Minibinder variants against a Microvirga DUF6894 protein

The target is a DUF6894 domain-containing protein from Microvirga, possibly represented here by a single domain. Its site spans a helical face, the adjoining strands and nearby loops, and mixes hydrophobic side chains with acidic ones.

Target sequence: MRCYFHLVNDQELLADSYGIEVTDLAMAHAEALRAIQELLQEDPALEHDLIGWSLVVADGAGKSLLSLPLGGSVQSDLASRLTSCLN

Starting design, a helical minibinder of 73 residues: SPLEERKREVFEELSELAKRQVEIKRKREGNMSKLQADILVQIFRILIRMLIKYLGPERALEEGKKLLAKINQ

In silico complex, binder last:
Amino acid sequence: MRCYFHLVNDQELLADSYGIEVTDLAMAHAEALRAIQELLQEDPALEHDLIGWSLVVADGAGKSLLSLPLGGSVQSDLASRLTSCLN
Amino acid sequence: SPLEERKREVFEELSELAKRQVEIKRKREGNMSKLQADILVQIFRILIRMLIKYLGPERALEEGKKLLAKINQ
Repeated sequence: MRCYFHLVNDQELLADSYGIEVTDLAMAHAEALRAIQELLQEDPALEHDLIGWSLVVADGAGKSLLSLPLGGSVQSDLASRLTSCLN
Repeated sequence: SPLEERKREVFEELSELAKRQVEIKRKREGNMSKLQADILVQIFRILIRMLIKYLGPERALEEGKKLLAKINQ
């Protein structure tokens, strides 16, 4: 299937007009996570700058299949949840 | 406006550079799949857009080139 890797936030959309032929959506998900992780390991300051941005994997009809945040990591969400639990 | 047109030109120039640099890295290393490489290029497009937003097009062009040169160092 052809998947499109759009970059989005609340105000902007950078559309992928080319797309990538993907045989396995689970593999595409894993490869996307690896790419994001590699980028943030190389420059951790980017995690803050990328808050609000997401990598959205969509099909040819524009249906969202996956949405991966680029900033505001799971670590930030976990810290907030732990703070709530301690109160 | 001439400023917005310049921002678009810088974005396209740096996006093309990102595609070239990632392809060179992929050919040299052999362990990067085409899918991983294509996704990495899209992530670099976010970085380029943010550079343009925060630095303006001329500084973003300079800093974008430095950022993308690191891919193959």

Every structure here was predicted, and every binding outcome was computed from those structures rather than measured. The starting design, which could not be placed on the target with confidence, served as the first running best.

1. Arg45Tyr seemed not to matter for predicted binding. This substitution in the binder's second helix exchanged a positive charge for an aromatic ring, but neither version docked reliably, so there were no contacts to compare. The starting design remained the running best.

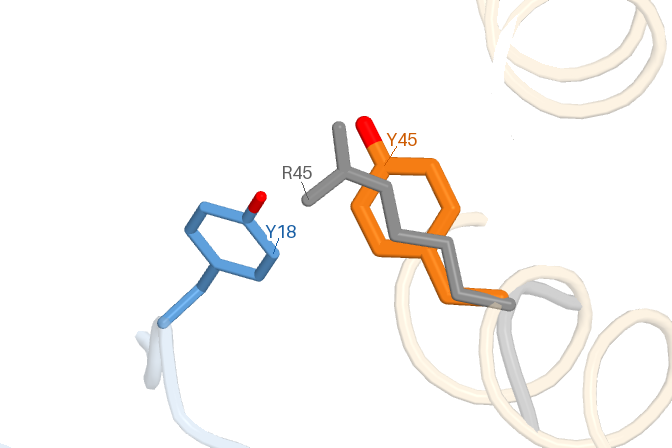
Arg45Tyr is shown with the old binder laid onto the new pose, the old side chain in gray, the new one in orange and target Tyr18 in blue. Throughout, dashed lines are the polar contacts of just the one model drawn; only those that persist from model to model count as bonds in the text.

2. Carrying Arg45Pro, the binder was about unchanged in predicted binding relative to the running best. Proline usually disrupts a helix, but with the placement still uncertain, the tie said little about whether the second helix could tolerate it. The substitution was not kept.

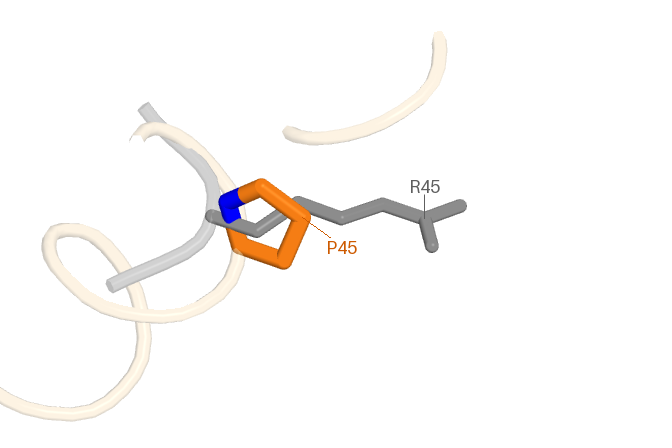
Arg45Pro is shown with the old binder laid onto the new pose and no target residue near enough to draw.

3. Our model suggested that Ile43Leu enhanced recognition of the target. The binder now took a defined position, with Leu43 on its second helix resting against target Ala35 and Ile36, both helical, and Leu55 on a strand. Leucine is the same size as isoleucine but branches farther from the backbone and favors helices more, which may have suited this hydrophobic patch. Ile43Leu was carried forward.

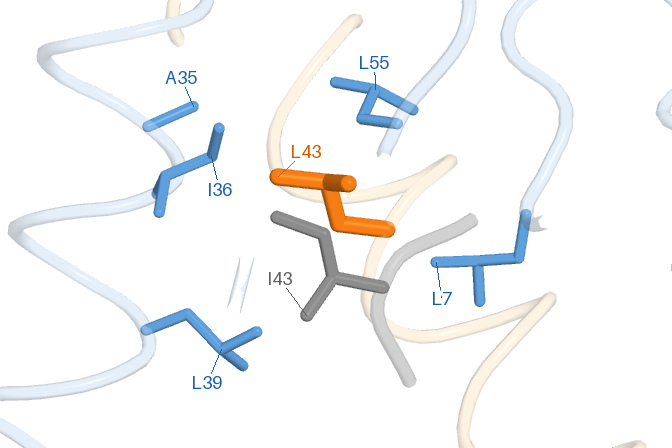
Ile43Leu is shown among target Leu7, Ala35, Ile36, Leu39 and Leu55.

4. The Ile71Ala variant, set against the running best, was predicted to be a roughly equivalent binder. In the third helix, Ile71 had lain against target Glu42 and made a backbone hydrogen bond to it, whereas alanine only grazed it. Elsewhere, binder Gln42 gained packing against target Asp16. The large side chain at 71 appeared dispensable, but the substitution was not adopted.

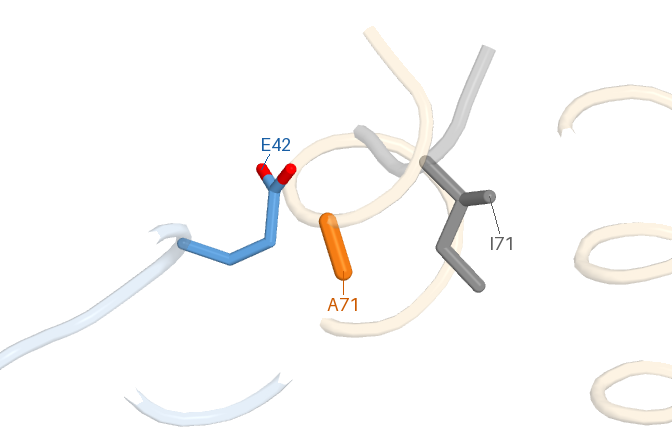
Ile71Ala is shown beside target Glu42, with the old binder superimposed on the new pose.

5. Leu35Phe, Leu40Lys and Arg49Ala together seemed to hurt predicted binding. All lay in the second helix, where Leu35 had touched target Glu31, Leu40 had covered target Ala35, Glu38 and Leu39, and Arg49 had hydrogen-bonded to the backbone of target Ala15. The variant no longer docked reliably. A bulkier ring, a charge beside hydrophobic surface or the missing hydrogen bond could each have been responsible, and the set was dropped.

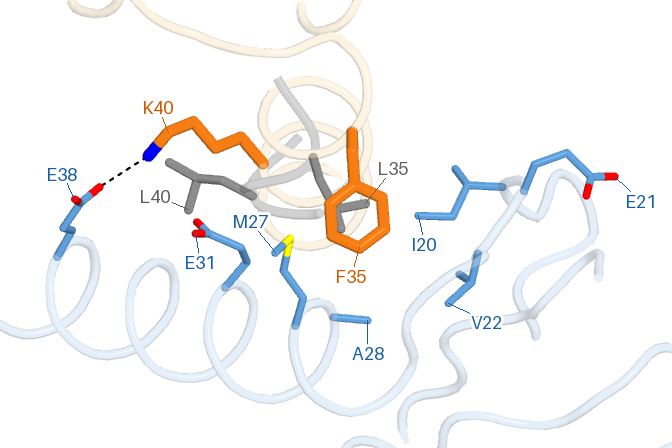
Leu35Phe and Leu40Lys are shown with target Ile20, Val22, Met27, Ala28, Glu31 and Glu38.

6. With Gln42Ala, Phe44Tyr and Arg49Gln in its second helix, the binder was greatly improved in predicted binding over the running best. Gln42 had hydrogen-bonded to target Asp16 and leaned on Ile20, while alanine just brushed target Phe5 and Ile20. Tyr44 kept the contact with target Leu39, Gln49 kept the hydrogen bond to the backbone of target Ala15, and binder Arg45 settled against target Tyr18. A small nonpolar residue at 42 may have fitted its hydrophobic neighbors better, but no variant isolated that effect. All three substitutions were carried forward.

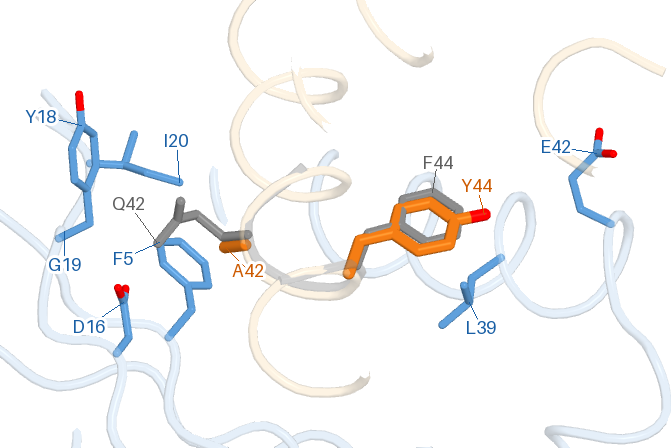
Gln42Ala and Phe44Tyr are shown with target Phe5, Asp16, Tyr18, Ile20, Leu39 and Glu42.

7. The model suggested that Ala42Gly, Leu43Met and Arg45Lys severely hindered recognition of the target. Gly42 lost alanine's light touch on target Phe5 and Ile20. Met43 met the same target residues as leucine (Ala35, Ile36, Leu39 and Leu55), and Lys45 stayed on target Tyr18. Farther off, binder Met32 left target Glu38, and binder Gln49 lost its hydrogen bond to target Ala15. Glycine may have loosened the helix here, or flexible methionine may have filled the patch less well. None was kept.

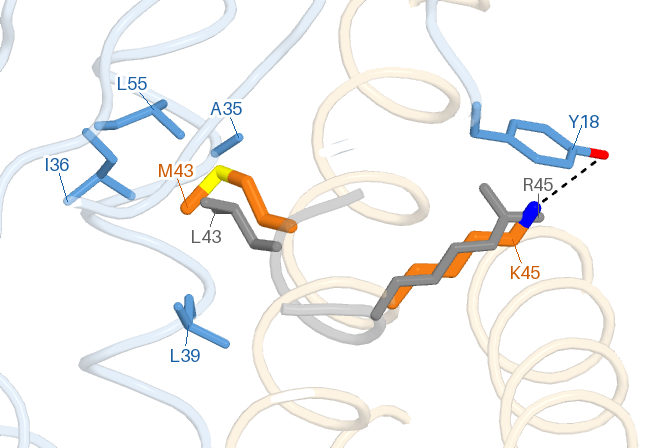
Leu43Met and Arg45Lys are shown with target Tyr18, Ala35, Ile36, Leu39 and Leu55.

8. The variant combining Gln36Phe, Met50Leu and Lys70Tyr was predicted to be a much weaker binder than the running best. In the second helix, Phe36 added target Glu38 to glutamine's contacts with Glu31, Arg34 and Ala35, while Leu50 stayed on target Leu14 and Trp53. In the third, Tyr70 gave up lysine's salt bridge to target Asp43 and scarcely reached Glu42. Binder Ala42 and Lys53 gained packing on target Phe5 and Glu12, respectively, but binder Met32 came off target Glu38, and binder Ile39 and Leu40 came off target Ala35. The lost charge pair was a plausible cause, though never tested alone. The set was discarded.

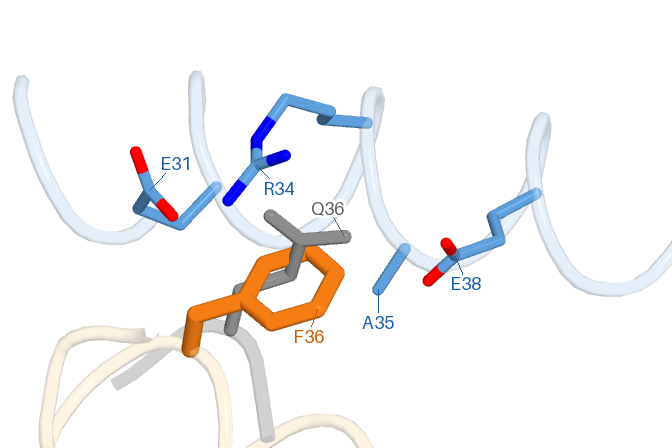
Gln36Phe is shown with target Glu31, Arg34, Ala35 and Glu38.

9. Leu47Phe seemed to hurt predicted binding badly. At this second-helix position, both side chains lay against target Leu39 and Leu50. With the ring present, however, binder Leu43 lost its packing on target Leu39, as did binder Lys70 on target Asp43. Phenylalanine was probably too bulky to let the surrounding interface close, and Leu47 was retained.

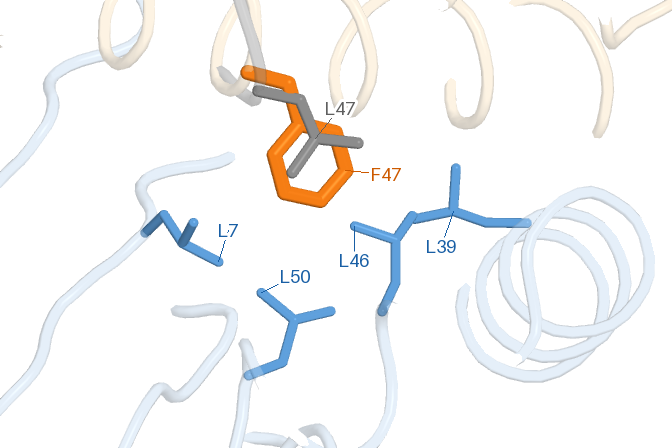
Leu47Phe is shown among target Leu7, Leu39, Leu46 and Leu50.

10. Carrying Leu35His, the binder was greatly impaired in predicted binding relative to the running best. Near the start of the second helix, Leu35 had nestled against target Met27, Ala28 and Glu31, and with histidine the binder's placement became uncertain. A polar ring was likely a poor replacement for an aliphatic side chain on this partly hydrophobic surface. Leucine stayed.

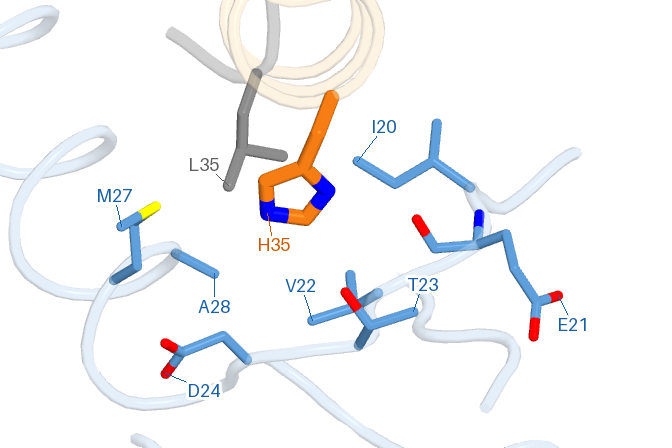
Leu35His is shown near target Ile20 through Asp24, Met27 and Ala28.

11. Our model suggested that Ile46Gly greatly enhanced recognition of the target. Ile46, midway along the second helix, had pressed on target strand residues Leu7 and Leu14. Glycine made only faint contact with them, while binder Gln49 gained packing on target Leu14. Although glycine normally costs helix stability, removing the side chain may have let the helix lie closer to the strands. Ile46Gly was carried forward.

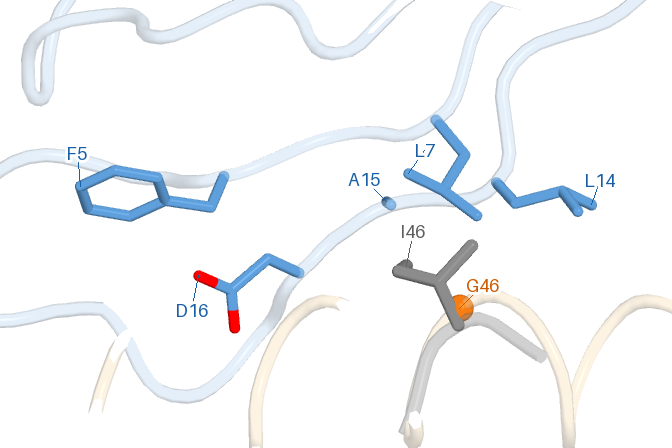
Ile46Gly is shown with target Phe5, Leu7, Leu14, Ala15 and Asp16.

12. The Gln36Phe variant, set against the new running best, was computed to bind about equally well. The ring kept glutamine's contacts with target Glu31, Arg34 and Ala35 and extended to Glu38. That gain may have been offset as binder Lys25, Met32 and Leu40 lost packing on target Glu42, Glu38 and Leu39, respectively. The tie hinted that the other substitutions drove the loss in variant 8, although the background had since changed. Gln36 was retained.

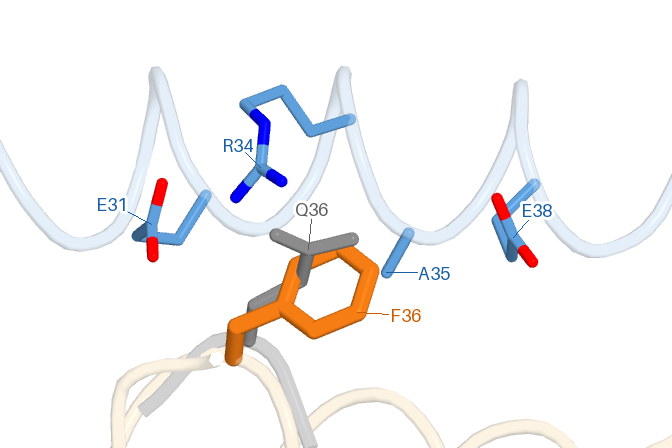
Gln36Phe is shown beside target Glu31, Arg34, Ala35 and Glu38.

13. Met50Phe seemed to make little difference to predicted binding. Methionine had touched target Leu14, Leu50 and Trp53. Phenylalanine kept Leu14 and Trp53, and binder Tyr54 gained packing on target Glu12. This end of the second helix apparently accommodated a ring more readily than position 47 had, but the running best stood.

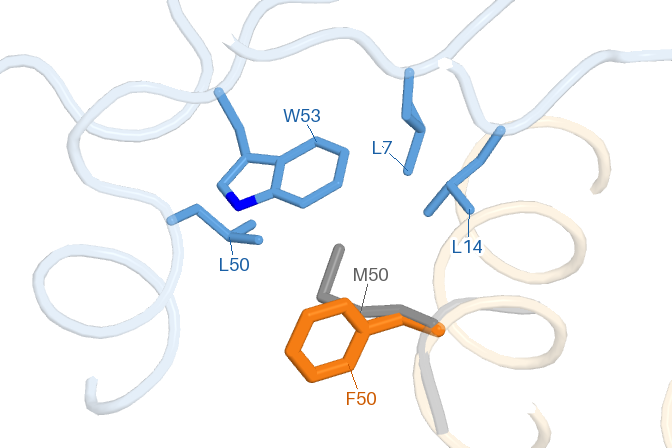
Met50Phe is shown with target Leu7, Leu14, Leu50 and Trp53.

14. With Arg45Met, the binder was essentially unchanged in expected binding from the running best. Arginine had lain against Tyr18 in a target loop, whereas methionine found no lasting partner. Binder Phe11 also left target Tyr18, and binder Leu43 left target Leu39. The contacts did not explain why these losses cost so little. The substitution was not kept.

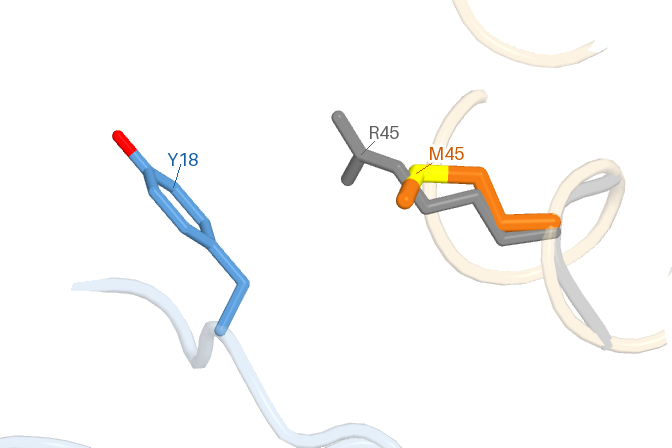
Arg45Met is shown beside target Tyr18.

15. The model suggested that Leu35Ile did not appreciably affect recognition of the target. Isoleucine traded target Met27 and Ala28 for Val22 while staying on Glu31, and binder Gln36 lost its own contact with that glutamate. Either aliphatic side chain seemed able to find hydrophobic surface here. Leu35 remained.

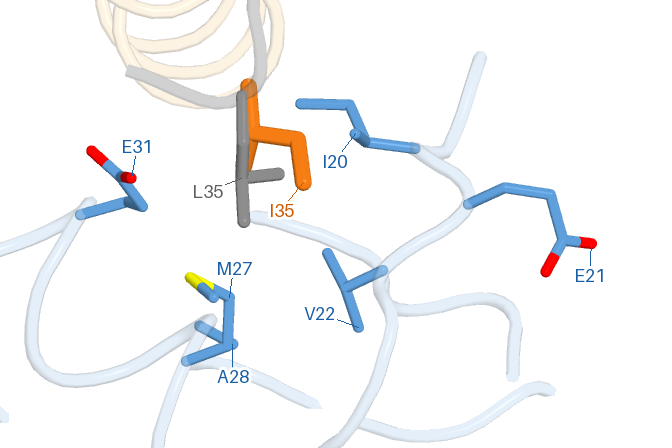
Leu35Ile is shown with target Ile20, Glu21, Val22, Met27, Ala28 and Glu31.

16. The Gln36Trp variant was predicted to bind about as well as the running best. Tryptophan lay across target Glu31, Arg34 and Ala35, as glutamine had, while binder Lys25 and Met32 lost packing on target Glu42 and Glu38, respectively. As with phenylalanine, the position appeared to have room for a ring without rewarding it, and glutamine stayed.

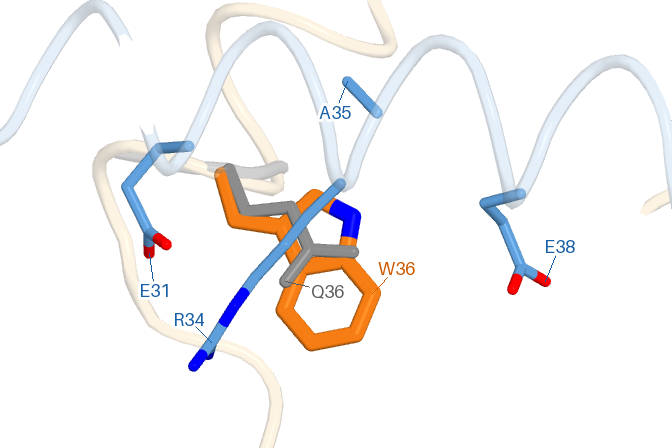
Gln36Trp is shown with target Glu31, Arg34, Ala35 and Glu38.

17. Arg45Lys seemed not to matter for predicted binding. Lysine preserved the charge but only skimmed target Tyr18, where arginine had packed, and binder Phe11 lost contact with that ring. Together with Arg45Met, this suggested that packing on target Tyr18 contributed little. It also pointed toward positions 42 or 43 for the loss in variant 7, albeit in a different background. Arg45 was retained.

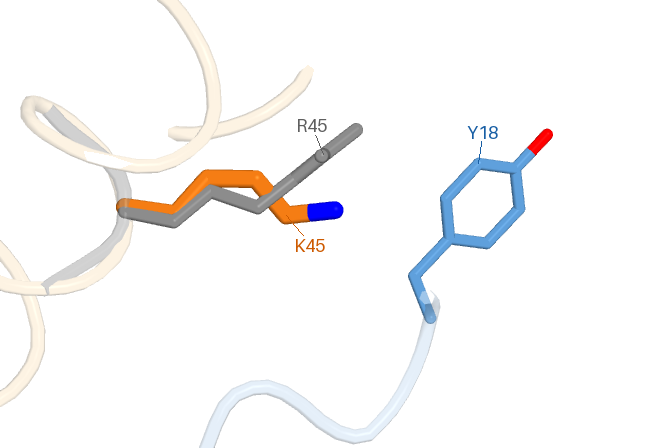
Arg45Lys is shown next to target Tyr18.

18. Carrying Leu35His, Arg45Val and Lys53Arg, the binder was impaired in predicted binding relative to the running best. His35 gave up target Met27 and Ala28, stayed against Glu31, and hydrogen-bonded to it and to the backbone of target Glu21. Val45 had no persistent contact, while Arg53, late in the second helix, kept the salt bridge to target Glu12 and shifted its packing to Leu14. Binder Phe11, Lys25 and Gln36 lost packing on target Tyr18, Glu42 and Glu31, respectively. Given variant 10, histidine was the likeliest cause despite its hydrogen bonds, though it was not isolated here. The set was dropped.

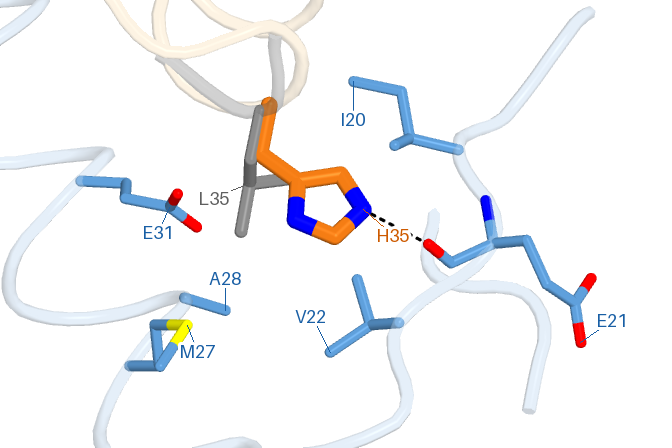
Leu35His is shown with target Ile20, Glu21, Val22, Met27, Ala28 and Glu31.

19. The Gln73Ser variant, set against the running best, was modelled as a roughly equivalent binder. Glutamine at the binder's C-terminus had hardly reached target Glu42, and serine made no consistent contact. The position was probably too peripheral to matter, and the substitution was not adopted.

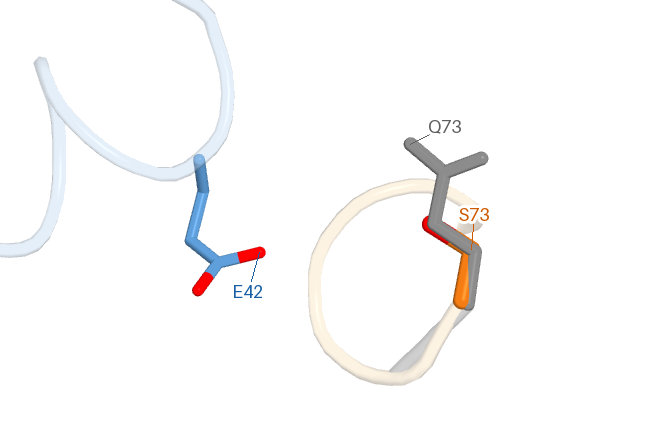
Gln73Ser is shown near target Glu42.

The best design overall was variant 11, which carried Gln42Ala, Ile43Leu, Phe44Tyr, Ile46Gly and Arg49Gln. It was predicted to bind far better than the start, with a confidently modelled interface.

Final sequence: SPLEERKREVFEELSELAKRQVEIKRKREGNMSKLQADILVALYRGLIQMLIKYLGPERALEEGKKLLAKINQ

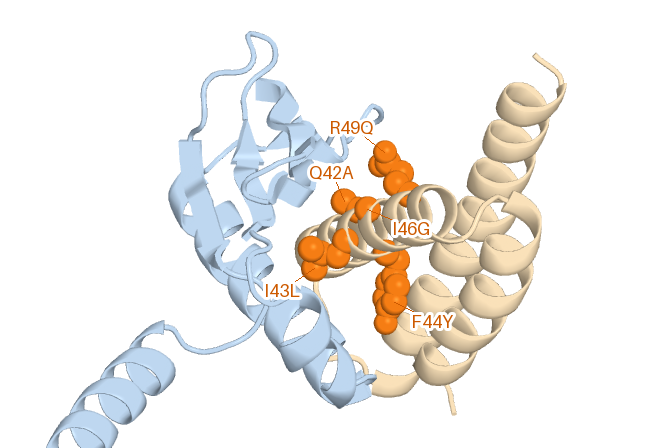
The whole final complex is shown with the target in pale blue, the binder in pale orange and the side chains that differ from the start as orange spheres.

Against this target, the predictions favor a helix with a closely fitted aliphatic face. Binder Leu43 sat at its center, on target Ala35, Ile36, Leu39 and Leu55, flanked by binder Ile39, Leu40 and Leu47. Leucine was preferred to isoleucine at 43, while either served at 35. Facing target Phe5, Leu7 and Leu14 on the strands, the predictions favor small residues: glycine at 46 and, less certainly, alanine at 42, which arrived together with Tyr44 and Gln49. Methionine or phenylalanine at 50 covered target Leu14 and Trp53.

Around that core, the favored design paired binder Lys25 with target Glu38 and Glu42, Lys53 with target Glu12, and Lys70 with target Asp43, and its Gln49 hydrogen-bonded to the backbone of target Ala15. None of these binder positions was varied alone. Single substitutions at 36, 45, 71 and 73 made little predicted difference. The predictions argue most clearly against histidine at 35, phenylalanine at 47 and a return to isoleucine at 43 or 46. Phenylalanine at 35, lysine at 40, glycine at 42, methionine at 43, alanine at 49 and tyrosine at 70 also warrant caution, although they appeared only in combinations.